Student: Which surface of the target does this binder cover?

Tutor: It covers a face of strands and adjoining loops on large ribosomal subunit protein uL18 from Desulforamulus reducens, where nonpolar side chains lie among polar and charged ones.

Student: The target sequence is: MLTKPDRKAIRAKRRRRVRNKILGTAARPRLNVFRSLNNMYAQLIDDETGVTVVAASTLSPELKETFKNGGNVEAAKAVGDLVGKLALEKGIKEVVFDRAGYLYHGRVKALAEAAREAGLDF

The starting minibinder, 92 residues long, is: ESPEELVEKVVKELEEIIKKAKENDSTEDPEKALNILEKLLEKIKKKFNKSQINRAARYLLSKIEEFAKKYGSSRASQPLTTMIEFYFKANQ

Predicted complex (target, then binder):
């Protein structure tokens, strides 16, 4: 029988609840990122309507033939560049970044920096 | 395995992801669950013809919406919707 609570789990739960307050609007959508072993995904979400207004991934027609495996930093840069360009085509420049519980490192960082370089403000 | 069994495996995986996100109120890295889902979607993309893919996509998207309402976890559903759309739009 466990005799004391797990303080690390309690703190992790609290931090997760704070992140759930990152909300996008039509004027400033939420840039959400997620990944699998072989693919990288980015989407811009208007949380007021629940609509994804822009999405890009290593499965996008623009990228699917460039990367045999999309689970790397170079593919993440390409996804960030693509989602940024697609956003600008729709007149979206400002976003709020949601790293979705990932550390700001590796693929997530590469995607975010490429999106900034493409012209997104966050 | 039959088309119906494969689609049902996807439905079960979608429900598990959405339910777990609600229970934990968590954004922990779902990489393992997404890898399982991707492997199933790849099998569908390879095995189904265009008509079957269109029907499966509509069905799966409706199931995501159903589970989001059932568990009250709409933020978990948006990534899953996007994955379904990428896998089956690419089959144009």
């Amino acid at each position: 029988m466990l005799t004391k609570p797990d303080r690390k789990a309690i703190r992790a739960k609290r931090r997760r609840r704070v992140r759930n307050k990152i909300l996008g609007t039509a004027a400033r959508p939420r840039l959400n990122v997620f990944r699998s072993l072989n693919n990288m995904y980015a989407q811009l979400i208007d949380d007021e309507t629940g609509v994804t207004v822009v999405a890009a991934s290593t499965l996008s027609p623009e990228l699917k033939e460039t990367f045999k495996n999309g689970g790397n930093v170079e593919a993440a840069k390409a996804v960030g560049d693509l989602v940024g360009k697609l956003a600008l085509e729709k007149g979206i420049k400002e976003v709020v970044f949601d790293r979705a519980g990932y550390l700001y490192h590796g693929r997530v960082k590469a995607l975010a920096e490429a999106a900034r370089e493409a012209g997104l403000d966050f | 395995e039959s088309p119906e069994e494969l689609v049902e495996k996807v439905v079960k995986e979608l429900e598990e992801i959405i339910k777990k996100a609600k229970e934990n109120d968590s954004t922990e890295d779902p990489e393992k669950a997404l890898n399982i889902l991707e492997k199933l979607l790849e099998k569908i993309k390879k095995k189904f013809n265009k008509s079957q893919i269109n029907r499966a996509a509509r069905y799966l998207l409706s199931k995501i919406e159903e589970f989001a309402k059932k568990y009250g976890s709409s933020r978990a559903s948006q990534p899953l919707t996007t994955m379904i759309e990428f896998y089956f739009k690419a089959n144009q």

How do they meet?

Tutor: Through the binder's helices 2 and 4. All structures and binding outcomes here are computational estimates, and none has been measured. Each step is compared with the working design, the best one so far.

Student: What do L34R and M83Y do to the starting design?

Tutor: Binder Leu34 in helix 2 and Met83 in helix 4 both rest on target Phe34, and the methionine also touches target Tyr41. The variant scores far below the start, and the model cannot place it reliably. A charge and a bulkier ring may disrupt the nonpolar packing, though neither can be blamed individually.

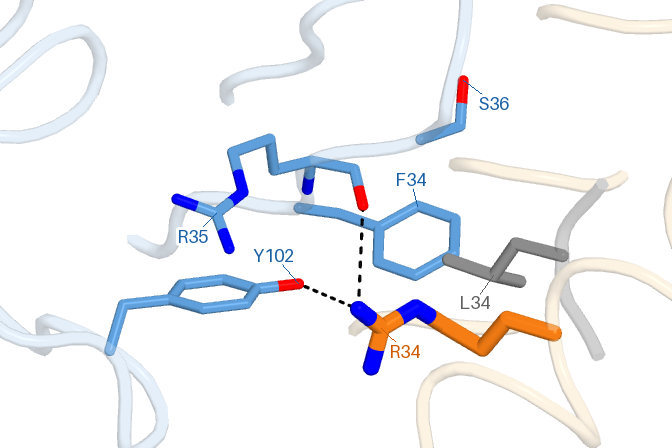
L34R is shown near target Phe34, Arg35, Ser36 and Tyr102, with the old side chain gray, the new one orange and target residues blue. Only one of the repeated predictions is pictured each time, with dashes for its possible hydrogen bonds; the text goes by what most predictions agree on, which may be fewer bonds.

Student: What about A90I?

Tutor: Binder Ala90, in helix 4, only grazes target Leu59 and Lys64. With isoleucine, the design is much less likely to bind, by the model. The binder sits differently, and Ile90 finds no lasting contact. Perhaps the original arrangement has no room for a branched side chain here.

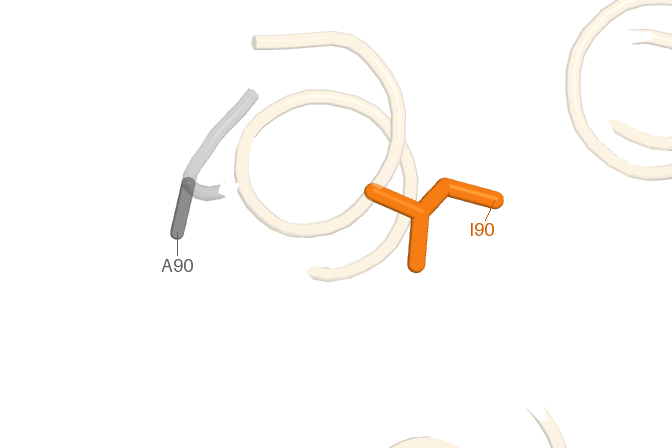
A90I is shown with the old binder overlaid on the new pose and no target residue near enough to draw.

Student: And F86I?

Tutor: Binder Phe86, in helix 4, lies across target Tyr41, Ala55, Ala56, Ser57, Leu59 and Ser60. This substitution scores above the start and becomes the working design. Ile86 keeps those partners except Tyr41 and Ala56. Binder Leu34 now reaches target Tyr41, and binder Ala90 reaches target Pro61, although some contacts elsewhere go. A smaller side chain that is still nonpolar may let the helix settle more comfortably.

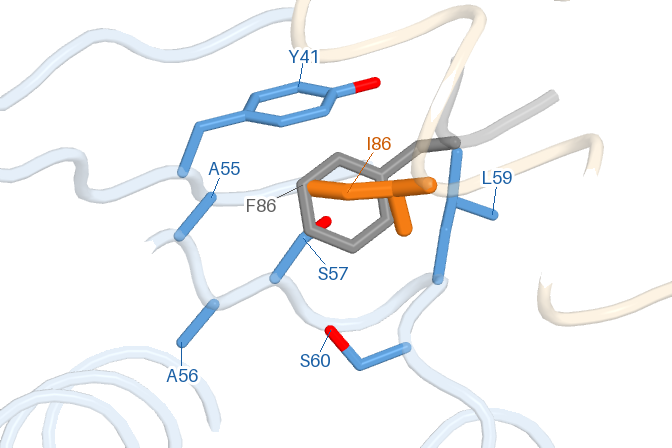
F86I is shown against target Tyr41, Ala55, Ala56, Ser57, Leu59 and Ser60.

Student: With Ile86 in place, what does Q78L do?

Tutor: Binder Gln78, in helix 4, touches target Ile45 and hydrogen bonds to target Arg30 and the Gly50 backbone. The variant scores far below the working design. Leu78 lies against Ile45 and Gly50, but its side chain cannot hydrogen bond. That loss probably outweighs a new bond from binder Thr82 to target Thr52.

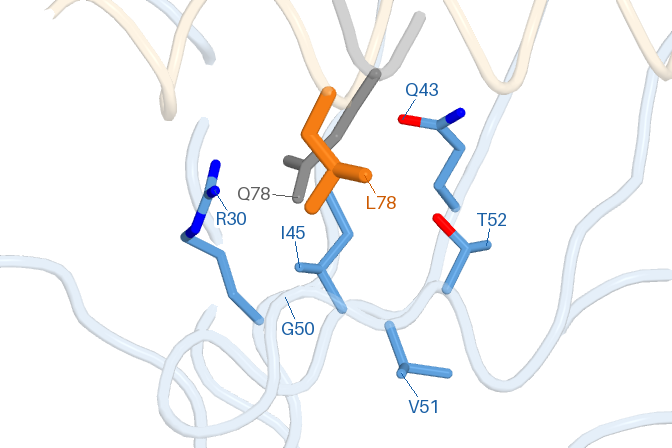
Q78L is shown among target Arg30, Gln43, Ile45, Gly50 and Thr52.

Student: How does T27F fare?

Tutor: Binder Thr27, in helix 2, has no consistent partner on the target. By the model, the substitution makes binding much less likely. Phe27 reaches target Phe34, while binder Thr82 loses its hydrogen bond to target Gln43 and binder Ile86 leaves target Ser57. The ring may gain its contact at the expense of helix 4's fit.

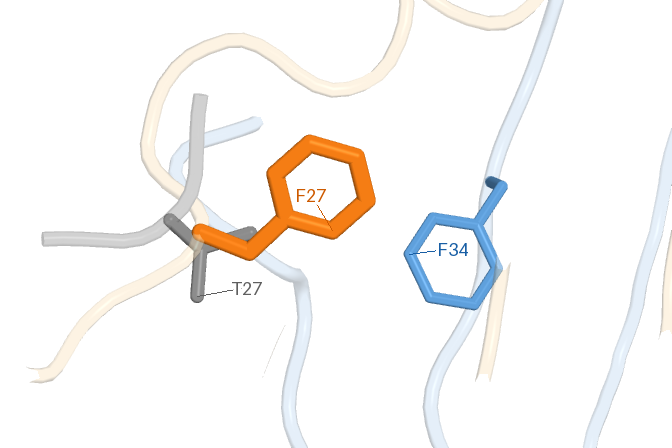
T27F is shown beside target Phe34.

Student: What happens with E31Q?

Tutor: Binder Glu31, in helix 2, rests against target Ser36. Glutamine scores below it. The binder shifts, and Gln31 touches and hydrogen bonds to target Tyr102, but binder Asn35 loses its bond to the backbone of target Leu37. Removing the charge may favor a placement that suits the rest of this helix less well.

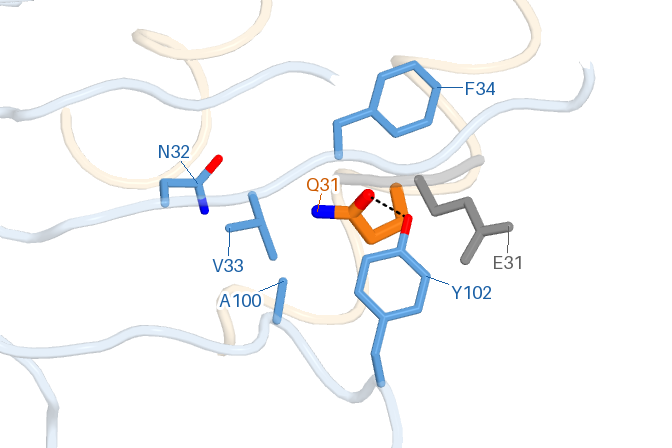
E31Q is shown near target Phe34, Ala100 and Tyr102, with the old binder overlaid on the new pose.

Student: And S26T together with T27F?

Tutor: Neither binder Ser26, in a loop, nor Thr27 holds a steady contact. The pair scores far below the working design. The new residues do not engage the target either, while binder Arg75 loses its salt bridge to target Asp47, and binder Thr82 its bond to target Gln43. The harm seems indirect, and the local contacts do not explain it.

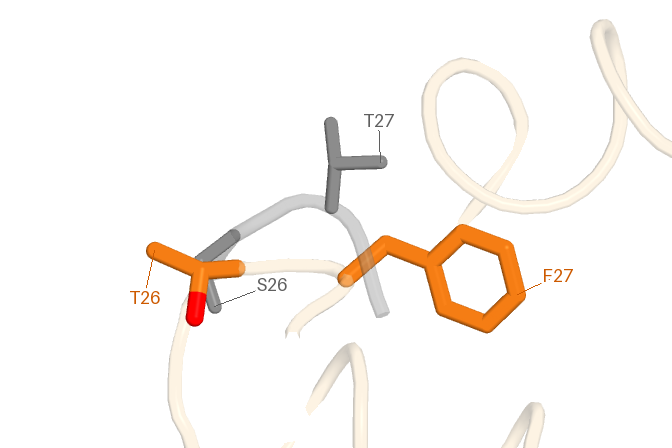
S26T and T27F are shown with no target residue near enough to draw.

Student: What does P79M do?

Tutor: Binder Pro79, in helix 4, sits on target Phe34. The variant is less likely to bind, by the model. Met79 still meets that ring, but binder Arg75 parts from target Asp47, and binder Ile86 from target Ala55. The longer side chain may nudge the helix out of position.

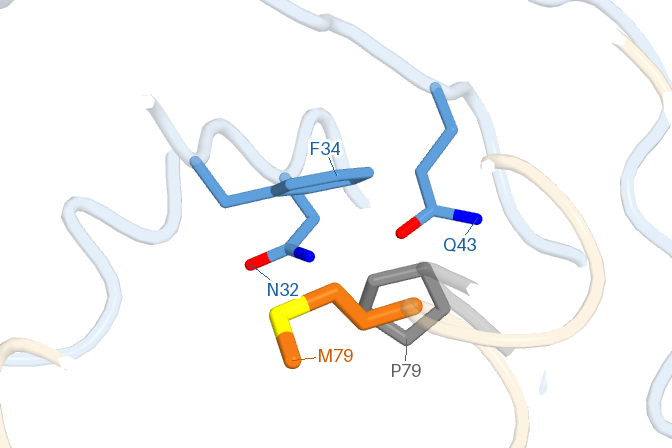
P79M is shown with target Asn32, Phe34 and Gln43.

Student: What about M83A with A90L?

Tutor: Binder Met83 now leans on target Tyr41, while binder Ala90 touches target Pro61 and bonds through its backbone to target Lys64. This step scores far below the working design. The binder shifts, and neither new residue keeps a stable contact. Shortening one side chain may leave a gap while enlarging the other crowds the edge, but the effects cannot be separated.

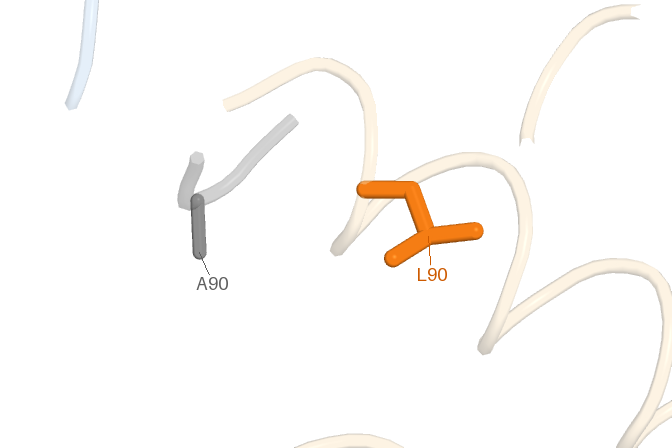
A90L is shown with the old binder overlaid on the new pose and no target residue near enough to draw.

Student: How about I86T?

Tutor: Binder Ile86 covers target Ala55, Ser57, Leu59 and Ser60. Threonine makes the design less likely to bind, by the model, so isoleucine stays. Thr86 has no steady hold on the patch, and new salt bridges elsewhere do not appear to compensate. Although branched like isoleucine, it is probably too small and polar for this spot.

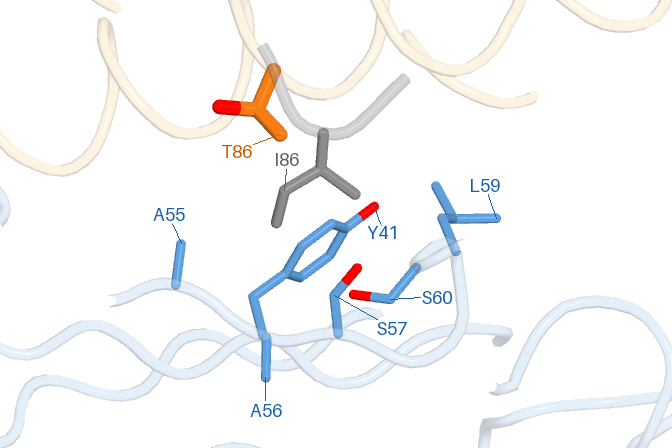
I86T is shown with target Tyr41, Ala55, Ala56, Ser57, Leu59 and Ser60.

Student: And N35M?

Tutor: Binder Asn35, in helix 2, hydrogen bonds to the backbone of target Leu37. The substitution scores far below the working design. The binder moves, and Met35 lies on target Phe34 instead. The asparagine's bond plausibly helps position helix 2 in a way that extra nonpolar contact cannot.

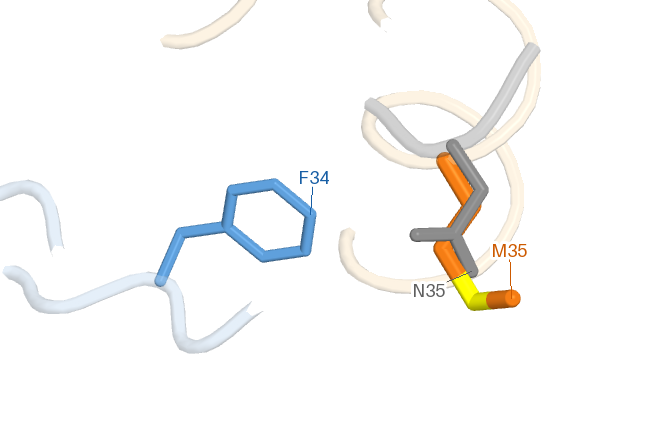
N35M is shown beside target Phe34, with the old binder overlaid on the new pose.

Student: What comes of D25T with E38L?

Tutor: Binder Asp25, in a loop, just brushes target Arg17 and Lys21. Binder Glu38, in helix 2, hydrogen bonds to target Ser36, Asn39 and Tyr41. The model finds this variant much less likely to bind and gives it no dependable placement. Losing the glutamate's bonds is a plausible cause, though the loop substitution may contribute.

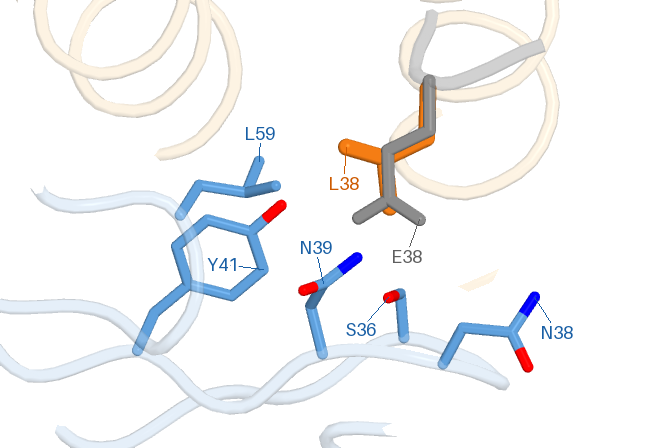
E38L is shown near target Ser36, Asn39 and Tyr41, with the variant overlaid on the earlier pose.

Student: And P30W with Q78F?

Tutor: Binder Pro30, in helix 2, touches target Phe34, and binder Gln78 meets target Arg30, Ile45 and Gly50. The pair scores far below the working design. Neither aromatic side chain settles on the target, and binder Arg75 loses its links to target Asp47 and the Ile22 backbone. Either ring, or both, may be too bulky to fit.

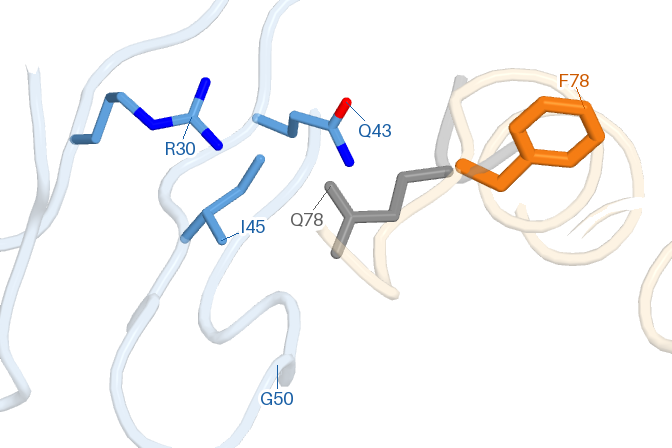
Q78F is shown with target Arg30, Gln43, Ile45 and Gly50.

Student: What about T27F with P30R?

Tutor: Binder Thr27 still lacks a steady partner, and binder Pro30 rests on target Phe34. This variant is more likely to bind, by the model, and both substitutions join Ile86 in the working design. Phe27 lies against target Gly101 and Tyr102, while binder Arg30 hydrogen bonds to the backbone of target Ala100. Binder Glu31 leaves target Ser36, gaining a salt bridge to target Arg35 and a hydrogen bond to Tyr102.

Since T27F alone scores far below its parent, the arginine appears to help the ring find a better site on this loop. Whether P30R would help by itself is unknown.

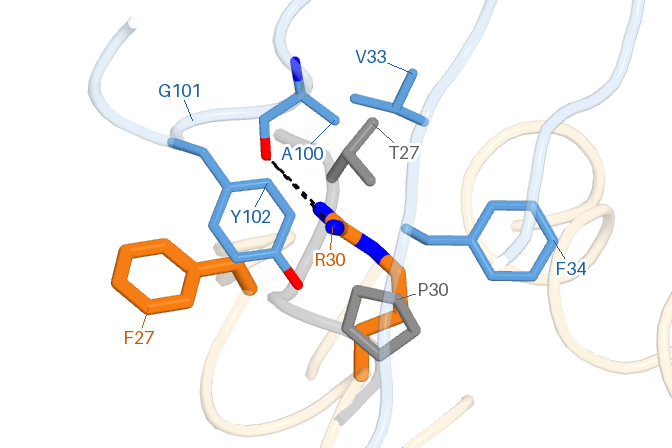
T27F and P30R are shown near target Phe34, Ala100, Gly101 and Tyr102, with the old binder overlaid on the new pose.

Student: What does P79M do in this background?

Tutor: Binder Pro79 still sits on target Phe34. Methionine scores far below it here. Met79 keeps that contact, but binder Glu31 loses its packing against target Arg35 and Tyr102, and binder Asn35 its bond to target Leu37. In both backgrounds, the compact proline seems to accommodate the surrounding contacts better.

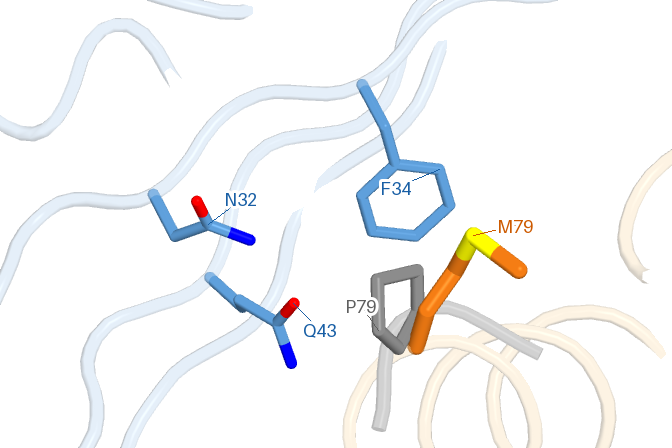
P79M is shown beside target Asn32, Phe34 and Gln43.

Student: How do E38F and Q78D fare together?

Tutor: Binder Glu38 bonds to target Ser36, Asn39 and Tyr41, and binder Gln78 to target Arg30 and Gly50. Binding becomes much less likely, by the model. Phe38 rests on target Leu59, while Asp78 only skims target Gln43, Ile45 and Gly50. The ring cannot replace the glutamate's hydrogen bonds, and aspartate is probably too short, but their shares of the loss are unclear.

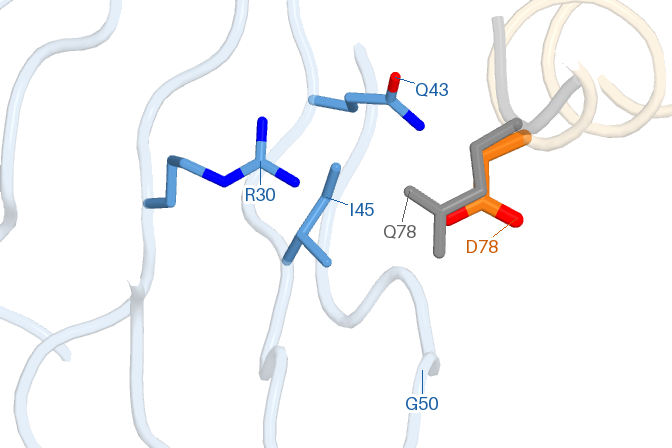
Q78D is shown with target Arg30, Gln43, Ile45 and Gly50.

Student: And T82Q?

Tutor: Binder Thr82, in helix 4, touches target Phe34 and Gln43 and hydrogen bonds to the latter. The variant scores far below the working design. Gln82 touches both but loses the bond, and binder Ala90 loses its backbone bond to target Lys64. Threonine's short reach probably places its hydroxyl where the longer amide cannot go.

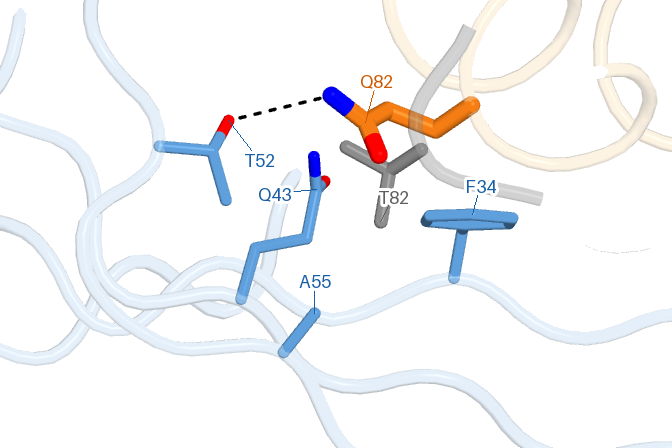
T82Q is shown among target Phe34, Gln43, Thr52 and Ala55.

Student: Which design is best overall?

Tutor: The one carrying T27F, P30R and F86I. It scores far above the start, and its interface is predicted with confidence.

Its sequence is: ESPEELVEKVVKELEEIIKKAKENDSFEDREKALNILEKLLEKIKKKFNKSQINRAARYLLSKIEEFAKKYGSSRASQPLTTMIEIYFKANQ

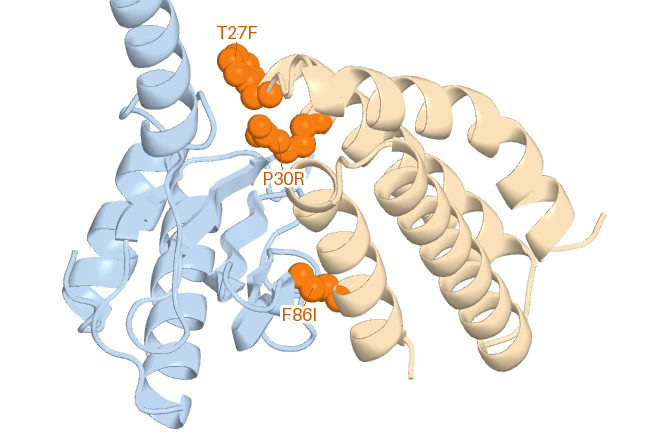
The whole final complex is shown with the target pale blue, the binder pale orange and the side chains changed by T27F, P30R and F86I as orange spheres.

Student: So what does this target want from a binder?

Tutor: The predictions favor a closely fitted nonpolar center, with binder Leu34, Pro79 and Thr82 around target Phe34, and binder Met83 on target Tyr41. At binder position 86, beside target Leu59, they prefer isoleucine to a large ring or a small polar group, and at position 90 a small alanine.

Around that center, they favor polar side chains of suitable reach: binder Asn35 for the target's Leu37 backbone, Glu38 for target Ser36, Asn39 and Tyr41, Gln78 for target Arg30 and Gly50, and Thr82 for target Gln43. On the target loop from Ala100 to Tyr102, they favor binder Phe27 and Arg30 together, with binder Glu31 pairing with target Arg35. Binder Arg75 forms salt bridges to target Asp47 and Asp98 but is never substituted, and binder positions 34, 38 and 83 change only in paired substitutions, so their individual needs are less certain.

The predictions argue against trading those hydrogen bonds for nonpolar bulk, enlarging binder positions 79, 82 or 90, and adding Phe27 without its arginine partner.